# Nanobody mutants against a Nonomuraea DUF5753 domain-containing protein

Target, the DUF5753 domain-containing protein from Nonomuraea: MDRAEQDGYFGGMVMLGCDLDALRVMFPGWSFFVSDEGVFYATRRGAQLSYAEIAAGLHQTVSGDDPATIAAALQDQARMAVMA

Starting nanobody, numbered sequentially along its chain: QVQLQESGGGLVQAGGSLRLSCAASGRTSSIISTGWYRQAPGKEREFVATISSLGWTSYADSVKGRFTISRDNAKNTVYLQMNSLKPEDTAVYYCAAITRFPPGSSVYSADSYQYWGQGTQVTVSS

Modelled complex:
């Protein structure tokens, strides 16, 4: 997968679709969508988080203004889930 | 826990190319993303590019198409290939690393980076 094409080399909806597909492959435990303002959202699939998991800093949904930001947020969530 | 050391800076003529390296040591497995910032005299530190440990890249608009960030996992090193250099690219370039990324963080904010190198000077002559 070619990360260099994500930030505007091509622009528009086609690049957003490629970014979503790449995120879905890389983070299969999360469901992704993009708002009409272009913000990426990811929501955990499966059962709701426990109170202990939420207290440890896990979030059901994360967001980011671009793929690099939401990917960093998801990597941090994965690290915290292992510790929880 | 993470140490970063830049290298590869120098003097280059406008239109030329330069490759910066950022070698990471210590607890490098904790790195989520590595980025480059630059600071010219009298100006504020400016985001240049970032690459996640999974390969996601992002660039400042001013360098898109000219600079390429990449990584070599075997060497724990991140590179910034700078092509078509202009005098306004003259700055001290800093490598920085993200190891934590709480909600509301942005890879574009210097505050998101917990570890910083000492900087390497890049000078582009006309």
């Amino acid at each position: 997968m070619d990360r260099a094409e994500q930030d505007g080399y091509f622009g528009g909806m086609v690049m957003l679709g490629c970014d979503l597909d790449a995120l879905r492959v890389m983070f299969p435990g999360w469901s992704f969508f993009v708002s009409d303002e272009g913000v990426f959202y990811a929501t955990r699939r499966g059962a709701q988080l426990s109170y202990a998991e939420i207290a440890a800093g896990l979030h059901q949904t994360v967001s980011g203004d671009d793929p690099a930001t939401i990917a960093a947020a998801l990597q941090d969530q994965a690290r915290m889930a292992v510790m929880a | 826990q993470v140490q970063l050391q830049e290298s590869g800076g120098g003097l280059v003529q406008a239109g030329g190319s330069l490759r910066l390296s950022c070698a990471a040591s210590g607890r490098t497995s904790s790195i989520i993303s590595t980025g480059w910032y630059r600071q010219a005299p009298g100006k504020e530190r400016e985001f240049v590019a970032t690459i996640s440990s999974l390969g996601w890249t992002s660039y400042a608009d001013s360098v898109k198409g000219r600079f390429t960030i990449s990584r070599d996992n075997a060497k724990n090193t991140v590179y910034l290939q700078m092509n078509s250099l202009k005098p306004e690219d003259t700055a001290v370039y800093y490598c920085a690393a993200i190891t934590r990324f709480p909600p509301g963080s942005s890879v574009y904010s210097a505050d998101s980076y917990q570890y910083w190198g000492q900087g390497t000077q890049v000078t582009v002559s006309s």

All structures here are computer models, and the effects on binding are predicted from them rather than measured.

1. What do W56I and F101Y do to the starting nanobody, the first baseline? The mutant scores below it. In the baseline, the binder's Trp56 in CDR2 lies against target Ala22, Leu23, Met26, Pro67, Ala68 and Ala71, while its Phe101 in CDR3 covers target Thr69, Ala72, Ala73 and Asp76. Isoleucine is probably too small for the broad nonpolar patch under Trp56, but the mutant cannot be placed reliably, and either mutation could contribute.

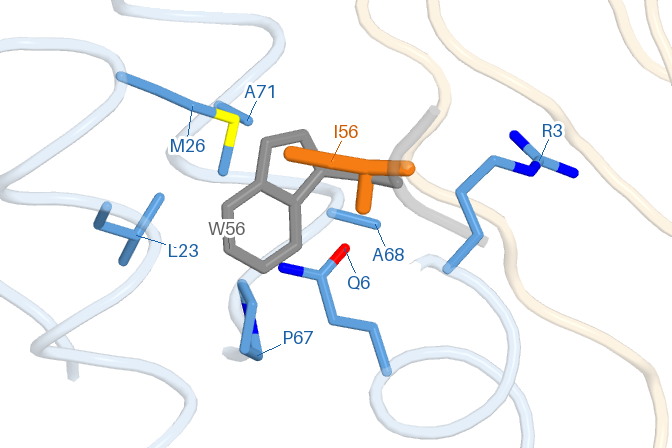
W56I near target Leu23, Met26 and Pro67, with the old side chain gray, the new one orange and target residues blue. Dashes in these pictures mark polar contacts in a single prediction; some don't hold up in repeat predictions, and the text doesn't count them.

2. How does the CDR2 pair S52T and T57Y fare? It gives a better predicted binder, which becomes the baseline. Binder Ser52 only grazes target Gln75, whereas Thr52 hydrogen-bonds to it, perhaps because the added methyl steadies the hydroxyl. Binder Tyr57 reaches target Tyr9, and binder Val107 gains packing and a backbone hydrogen bond with target Thr69. Neither mutation can take sole credit.

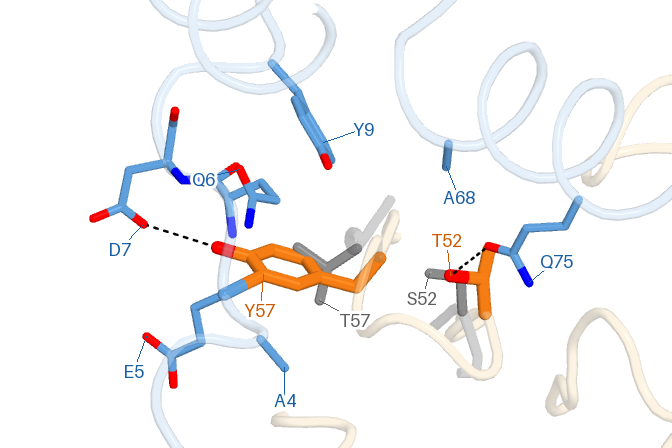
S52T and T57Y with target Tyr9, Ala68 and Gln75.

3. What if I32V is combined with W56R? This mutant scores far below the baseline, and no dependable pose emerges. Valine shortens the binder's Ile32, which rests on target Ala72 and Asp76, while arginine brings a charge to the nonpolar patch beneath binder Trp56. Burying that charge would plausibly be costly, though its effect is not isolated.

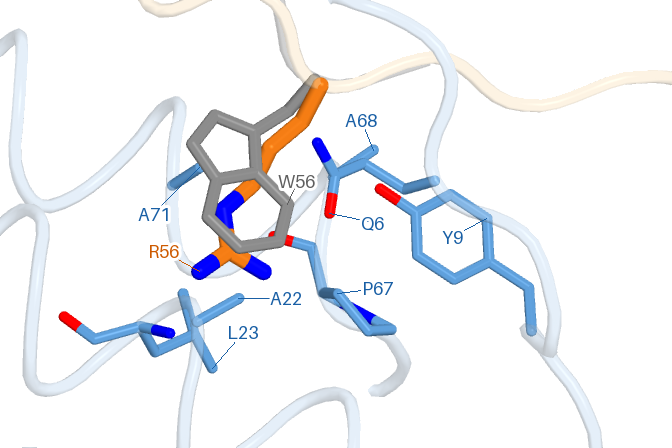
W56R laid onto the baseline pose, near target Ala22, Leu23, Pro67 and Ala71.

4. Where do R100W and F101M place the design? It scores below the baseline. Binder residue 100 only skims target Asp76 and Arg79, whether arginine or tryptophan. Binder Met101 keeps most of the phenylalanine's contacts, including the backbone hydrogen bond to Asp76, but loses target Thr69. A flexible chain may cover this helix less well than a flat ring, although R100W could also matter.

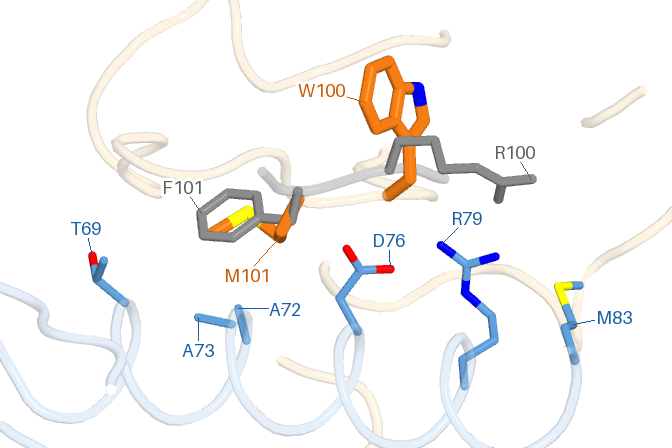
R100W and F101M with target Thr69, Ala72, Asp76 and Arg79.

5. What does F101W do alone? It makes a far poorer predicted binder. The binder's Phe101 sits closely against target Ala72 and Ala73, between Thr69 and Asp76, and with tryptophan the model finds no convincing arrangement. The likely inference is that this shallow surface suits a single ring but not a fused pair.

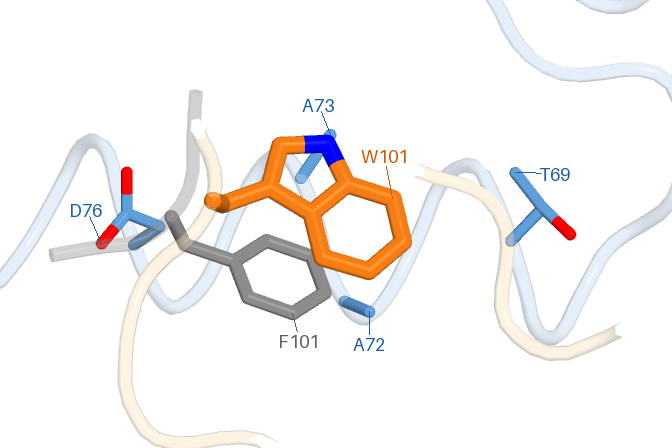
F101W beside target Thr69, Ala72, Ala73 and Asp76.

6. How does a mutant carrying T52S, W56L, Y57T and S58L compare? It scores below the baseline. Of the tryptophan's broad patch, binder Leu56 retains only target Met26. Reverting binder positions 52 and 57 gives up the hydrogen bond to target Gln75 and the contact with target Tyr9. Binder Leu58 meets target Ala68, but the pose shifts, and hydrogen bonds from binder Ile32 and Tyr108 disappear. The shrunken contact at 56 is one plausible cause among several.

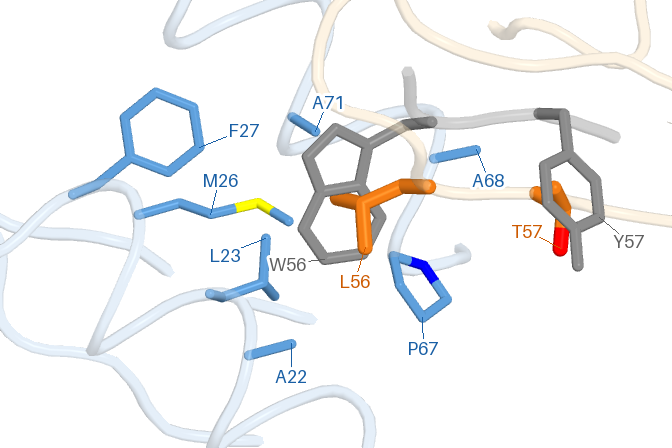
W56L and Y57T with target Leu23, Met26, Pro67 and Ala68.

7. What follows from S30D with G55A? The result is a poorer predicted binder. Binder Ser30 makes a backbone hydrogen bond to target Arg79, which Asp30 loses despite its complementary charge. The backbone bond from binder Ile32 to target Gln75 also goes. Binder position 55 has no lasting contact in either form, so any effect there may come through loop shape.

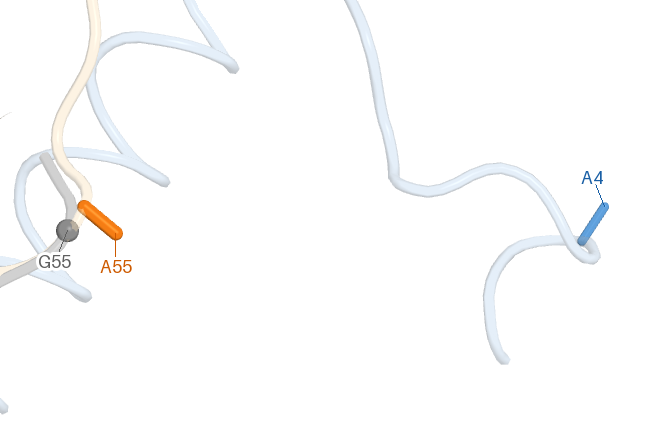
G55A with target Ala4.

8. Does S105R change the prediction? The mutant scores about level with the baseline and is not carried forward. Serine and arginine at this CDR3 position both merely brush target Thr69, suggesting a peripheral site where extra length and charge find little to engage.

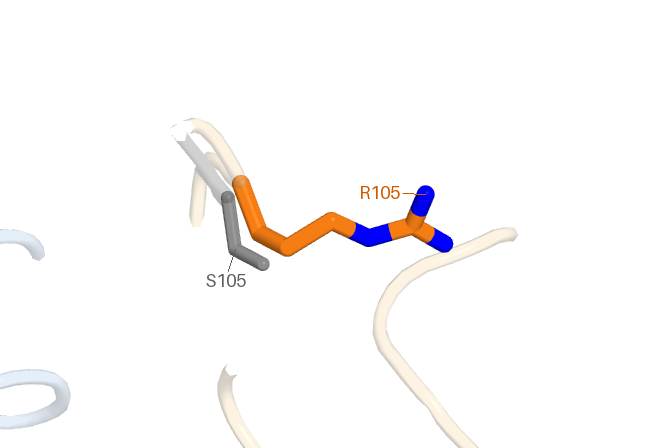
S105R, with no target residue near enough to be drawn.

9. What is the effect of F101Y by itself? It scores below the baseline. Binder Tyr101 still meets target Ala72, Ala73 and Asp76 but loses Thr69, and binder Val107 lets go of target Ala68 and Thr69. The only addition is a hydroxyl, which seems enough to unsettle the neighboring CDR3 contacts.

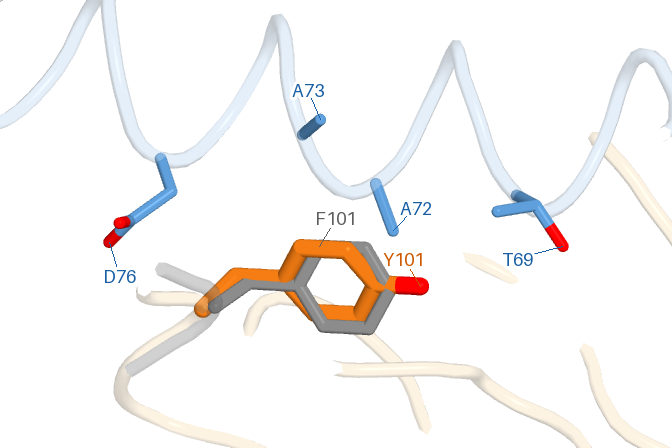
F101Y beside target Thr69, Ala72, Ala73 and Asp76.

10. How does G55W turn out? This is a poorer predicted binder. Neither residue at binder position 55 holds a steady target contact, so contacts do not explain it. Glycine may permit a CDR2 turn that other residues strain, which would also fit the mutant containing G55A.

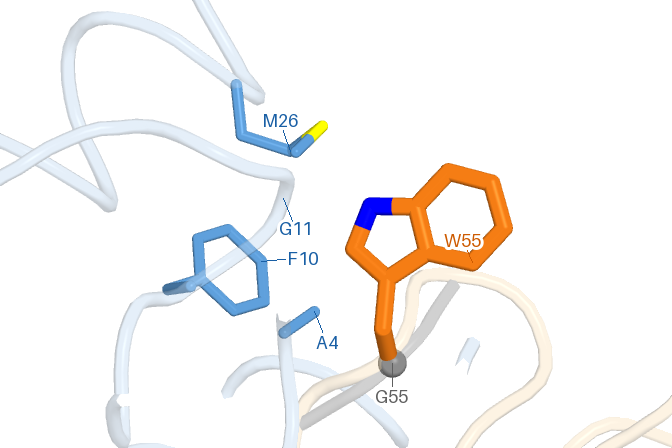
G55W with target Ala4, Phe10, Gly11 and Met26.

11. What happens with R27L, I32H, P103S and S106N together? The mutant scores far below the baseline and has no trustworthy pose. Beforehand, binder Ile32 rests on target Ala72 and Asp76, and binder Pro103 on target His59, while binder Arg27 and Ser106 make little or no contact. Replacing the two packing residues with polar ones is a reasonable suspect, but no mutation is isolated.

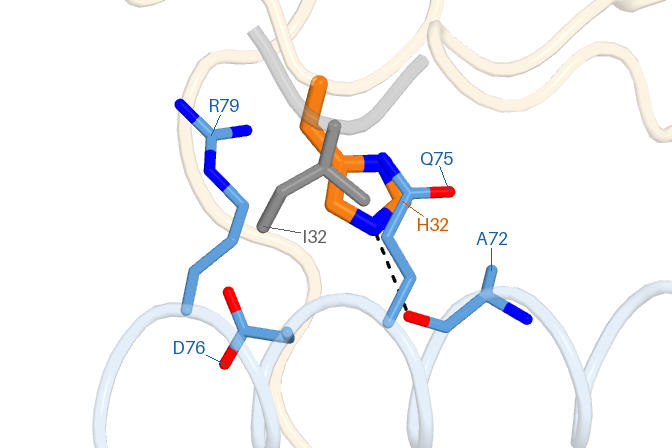
I32H near target Ala72, Gln75, Asp76 and Arg79.

12. How does I32L, a swap between isomers, compare? It scores below the baseline. Binder Leu32 keeps the backbone hydrogen bond to target Gln75, but its packing moves from target Ala72 and Asp76 to Gln75, Asp76 and Arg79. Moving the branch appears to trade a nonpolar partner for polar ones less suited to a hydrocarbon.

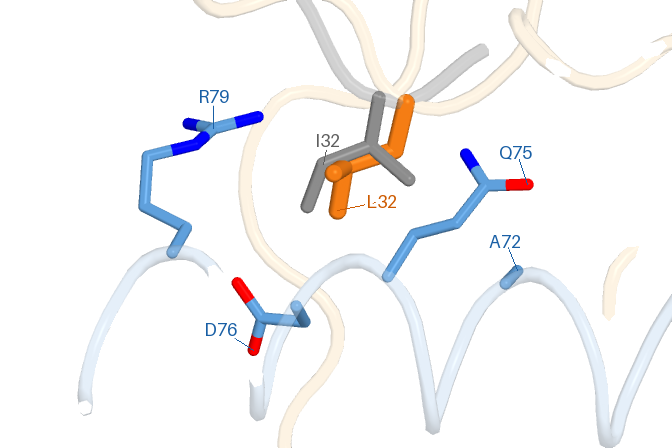
I32L near target Ala72, Gln75, Asp76 and Arg79.

13. How does I32N, a swap to an amide, compare? It scores above the baseline and replaces it. Binder Asn32 stays against target Ala72, adds a hydrogen bond to that residue's backbone and keeps its own backbone bond to target Gln75. Binder Thr52 now touches Ala72 as well. These gains apparently outweigh both the lost packing with target Asp76 and a new approach of like charges, binder Arg27 and target Arg79.

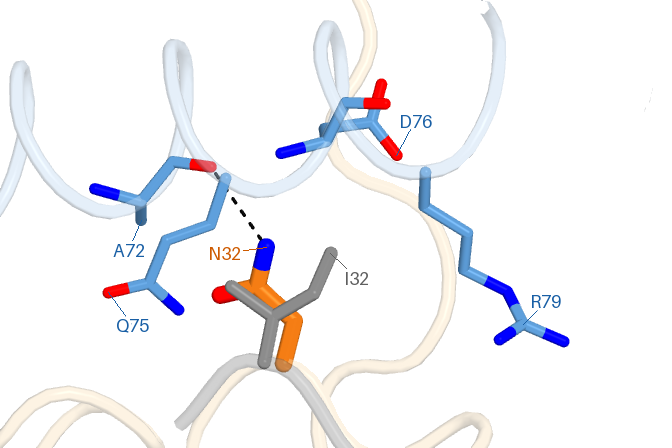
I32N near target Ala72, Gln75, Asp76 and Arg79.

14. What comes of L54I with S58M? The mutant is a far poorer predicted binder. Binder Ile54 touches target Met26, Phe27 and Gln75, just as leucine does. Binder Met58 settles onto target Asp66 and Ala68, which serine only grazes, while binder Tyr108 loses its hydrogen bond and packing with Asp66. Methionine may crowd the tyrosine, or isoleucine may fit less well, but the contacts hardly explain so large a drop.

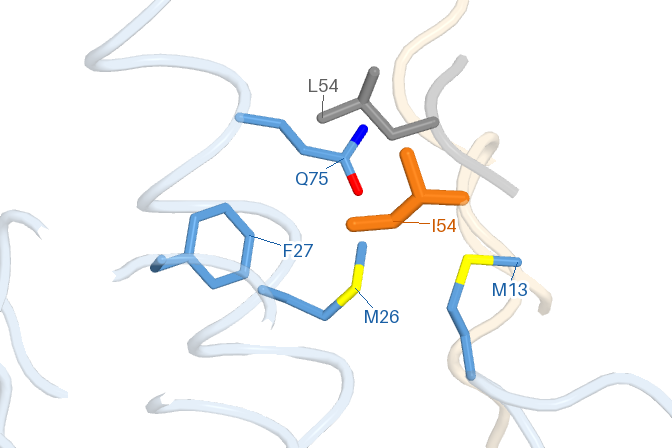
L54I with target Met13, Met26, Phe27 and Gln75.

15. Where does the combination of S29Y, N32V, S53W and S58L land? It scores far below the baseline, with no reliable placement on the target. In the baseline, binder Ser29, Asn32 and Ser53 hydrogen-bond to target Arg79, Ala72 and Gln75 respectively, Ser29 through its backbone. Valine cannot replace the amide's bond, and tryptophan may be too bulky beside Gln75, though the individual effects are unknown.

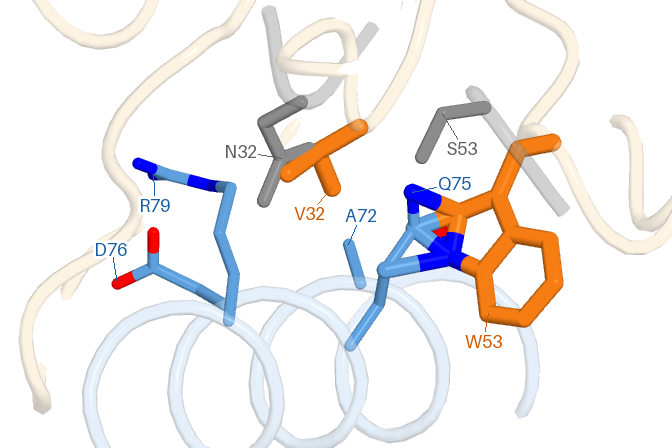
N32V and S53W with target Ala72, Gln75, Asp76 and Arg79.

16. What do Y57T, S58L, T99V and Y108R do together? They yield a better predicted binder, and all are carried forward. Binder Leu58 now rests against target Asp66, while binder Arg108 only grazes it, giving up the tyrosine's hydrogen bond. Binder positions 57 and 99 remain marginal contacts. Binder Arg27 no longer lies close to target Arg79, so reduced repulsion and the new packing may both help, but the gain belongs to the set.

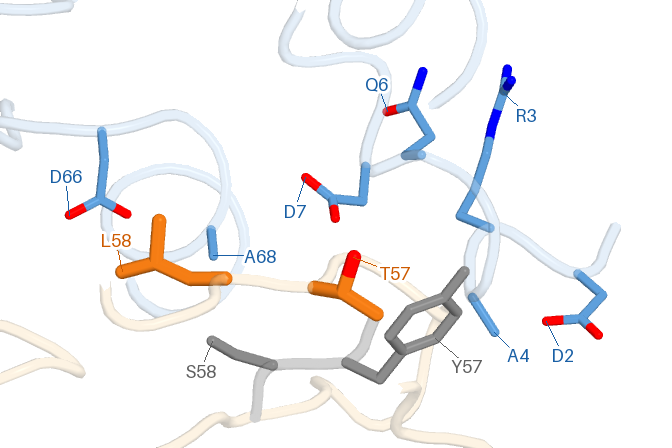
Y57T and S58L with target Ala4, Gln6, Asp66 and Ala68.

17. What is the effect of I51W? The mutant scores below the baseline. Binder position 51 makes no stable target contact with either side chain, yet binder Asn32 and Thr52 both lose their hydrogen bonds to target Gln75. New contacts from binder Ile31 and Trp56, to target Arg79 and Met26 respectively, seem not to compensate. The larger ring probably acts indirectly by displacing the loops.

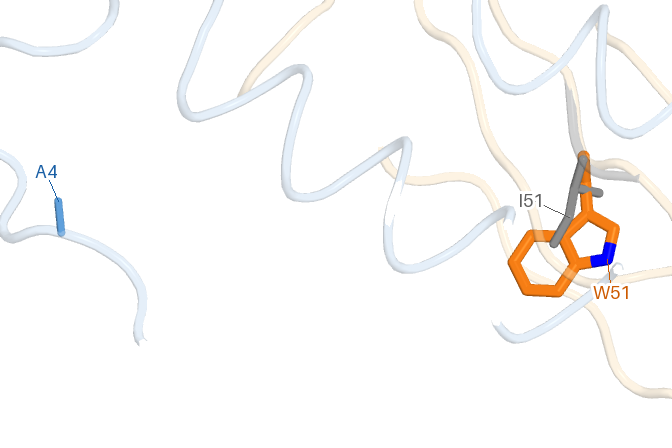
I51W with target Ala4.

The best design overall is mutant 16, which differs from the start by I32N, S52T, S58L, T99V and Y108R. It is a far better predicted binder than the start, and its interface is modelled with moderate confidence.

Its sequence: QVQLQESGGGLVQAGGSLRLSCAASGRTSSINSTGWYRQAPGKEREFVATITSLGWTLYADSVKGRFTISRDNAKNTVYLQMNSLKPEDTAVYYCAAIVRFPPGSSVRSADSYQYWGQGTQVTVSS

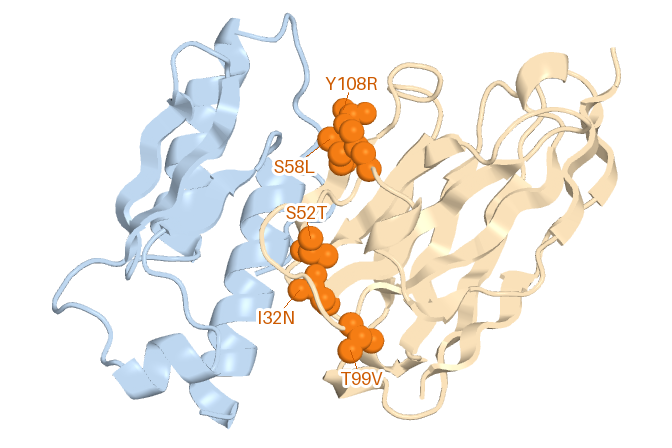
The final complex, with the target pale blue, the binder pale orange and side chains that differ from the start as orange spheres.

Against this target, the predictions favor nonpolar side chains that fit its helices closely. Binder Trp56 covers the patch around target Leu23 and Pro67, binder Leu54 meets target Met26 and Phe27, and binder Phe101 lies over target Ala72 and Ala73. The binder's Leu58, Pro103 and Val107 extend this packing.

They also favor compact polar residues around target Gln75. Binder Thr52 and Ser53 hydrogen-bond to it, as does the backbone of binder Asn32, whose amide reaches the backbone of target Ala72. Nearby, binder Ser29 makes a backbone bond to target Arg79, and binder Arg100 forms a salt bridge with target Asp76.

Single mutations in the binder argue against tyrosine or tryptophan at 101, leucine at 32, and tryptophan at 51 or 55. Combined mutations suggest, less firmly, avoiding smaller or charged residues at 56, bulk at 53, and the pairing of Ile54 with Met58.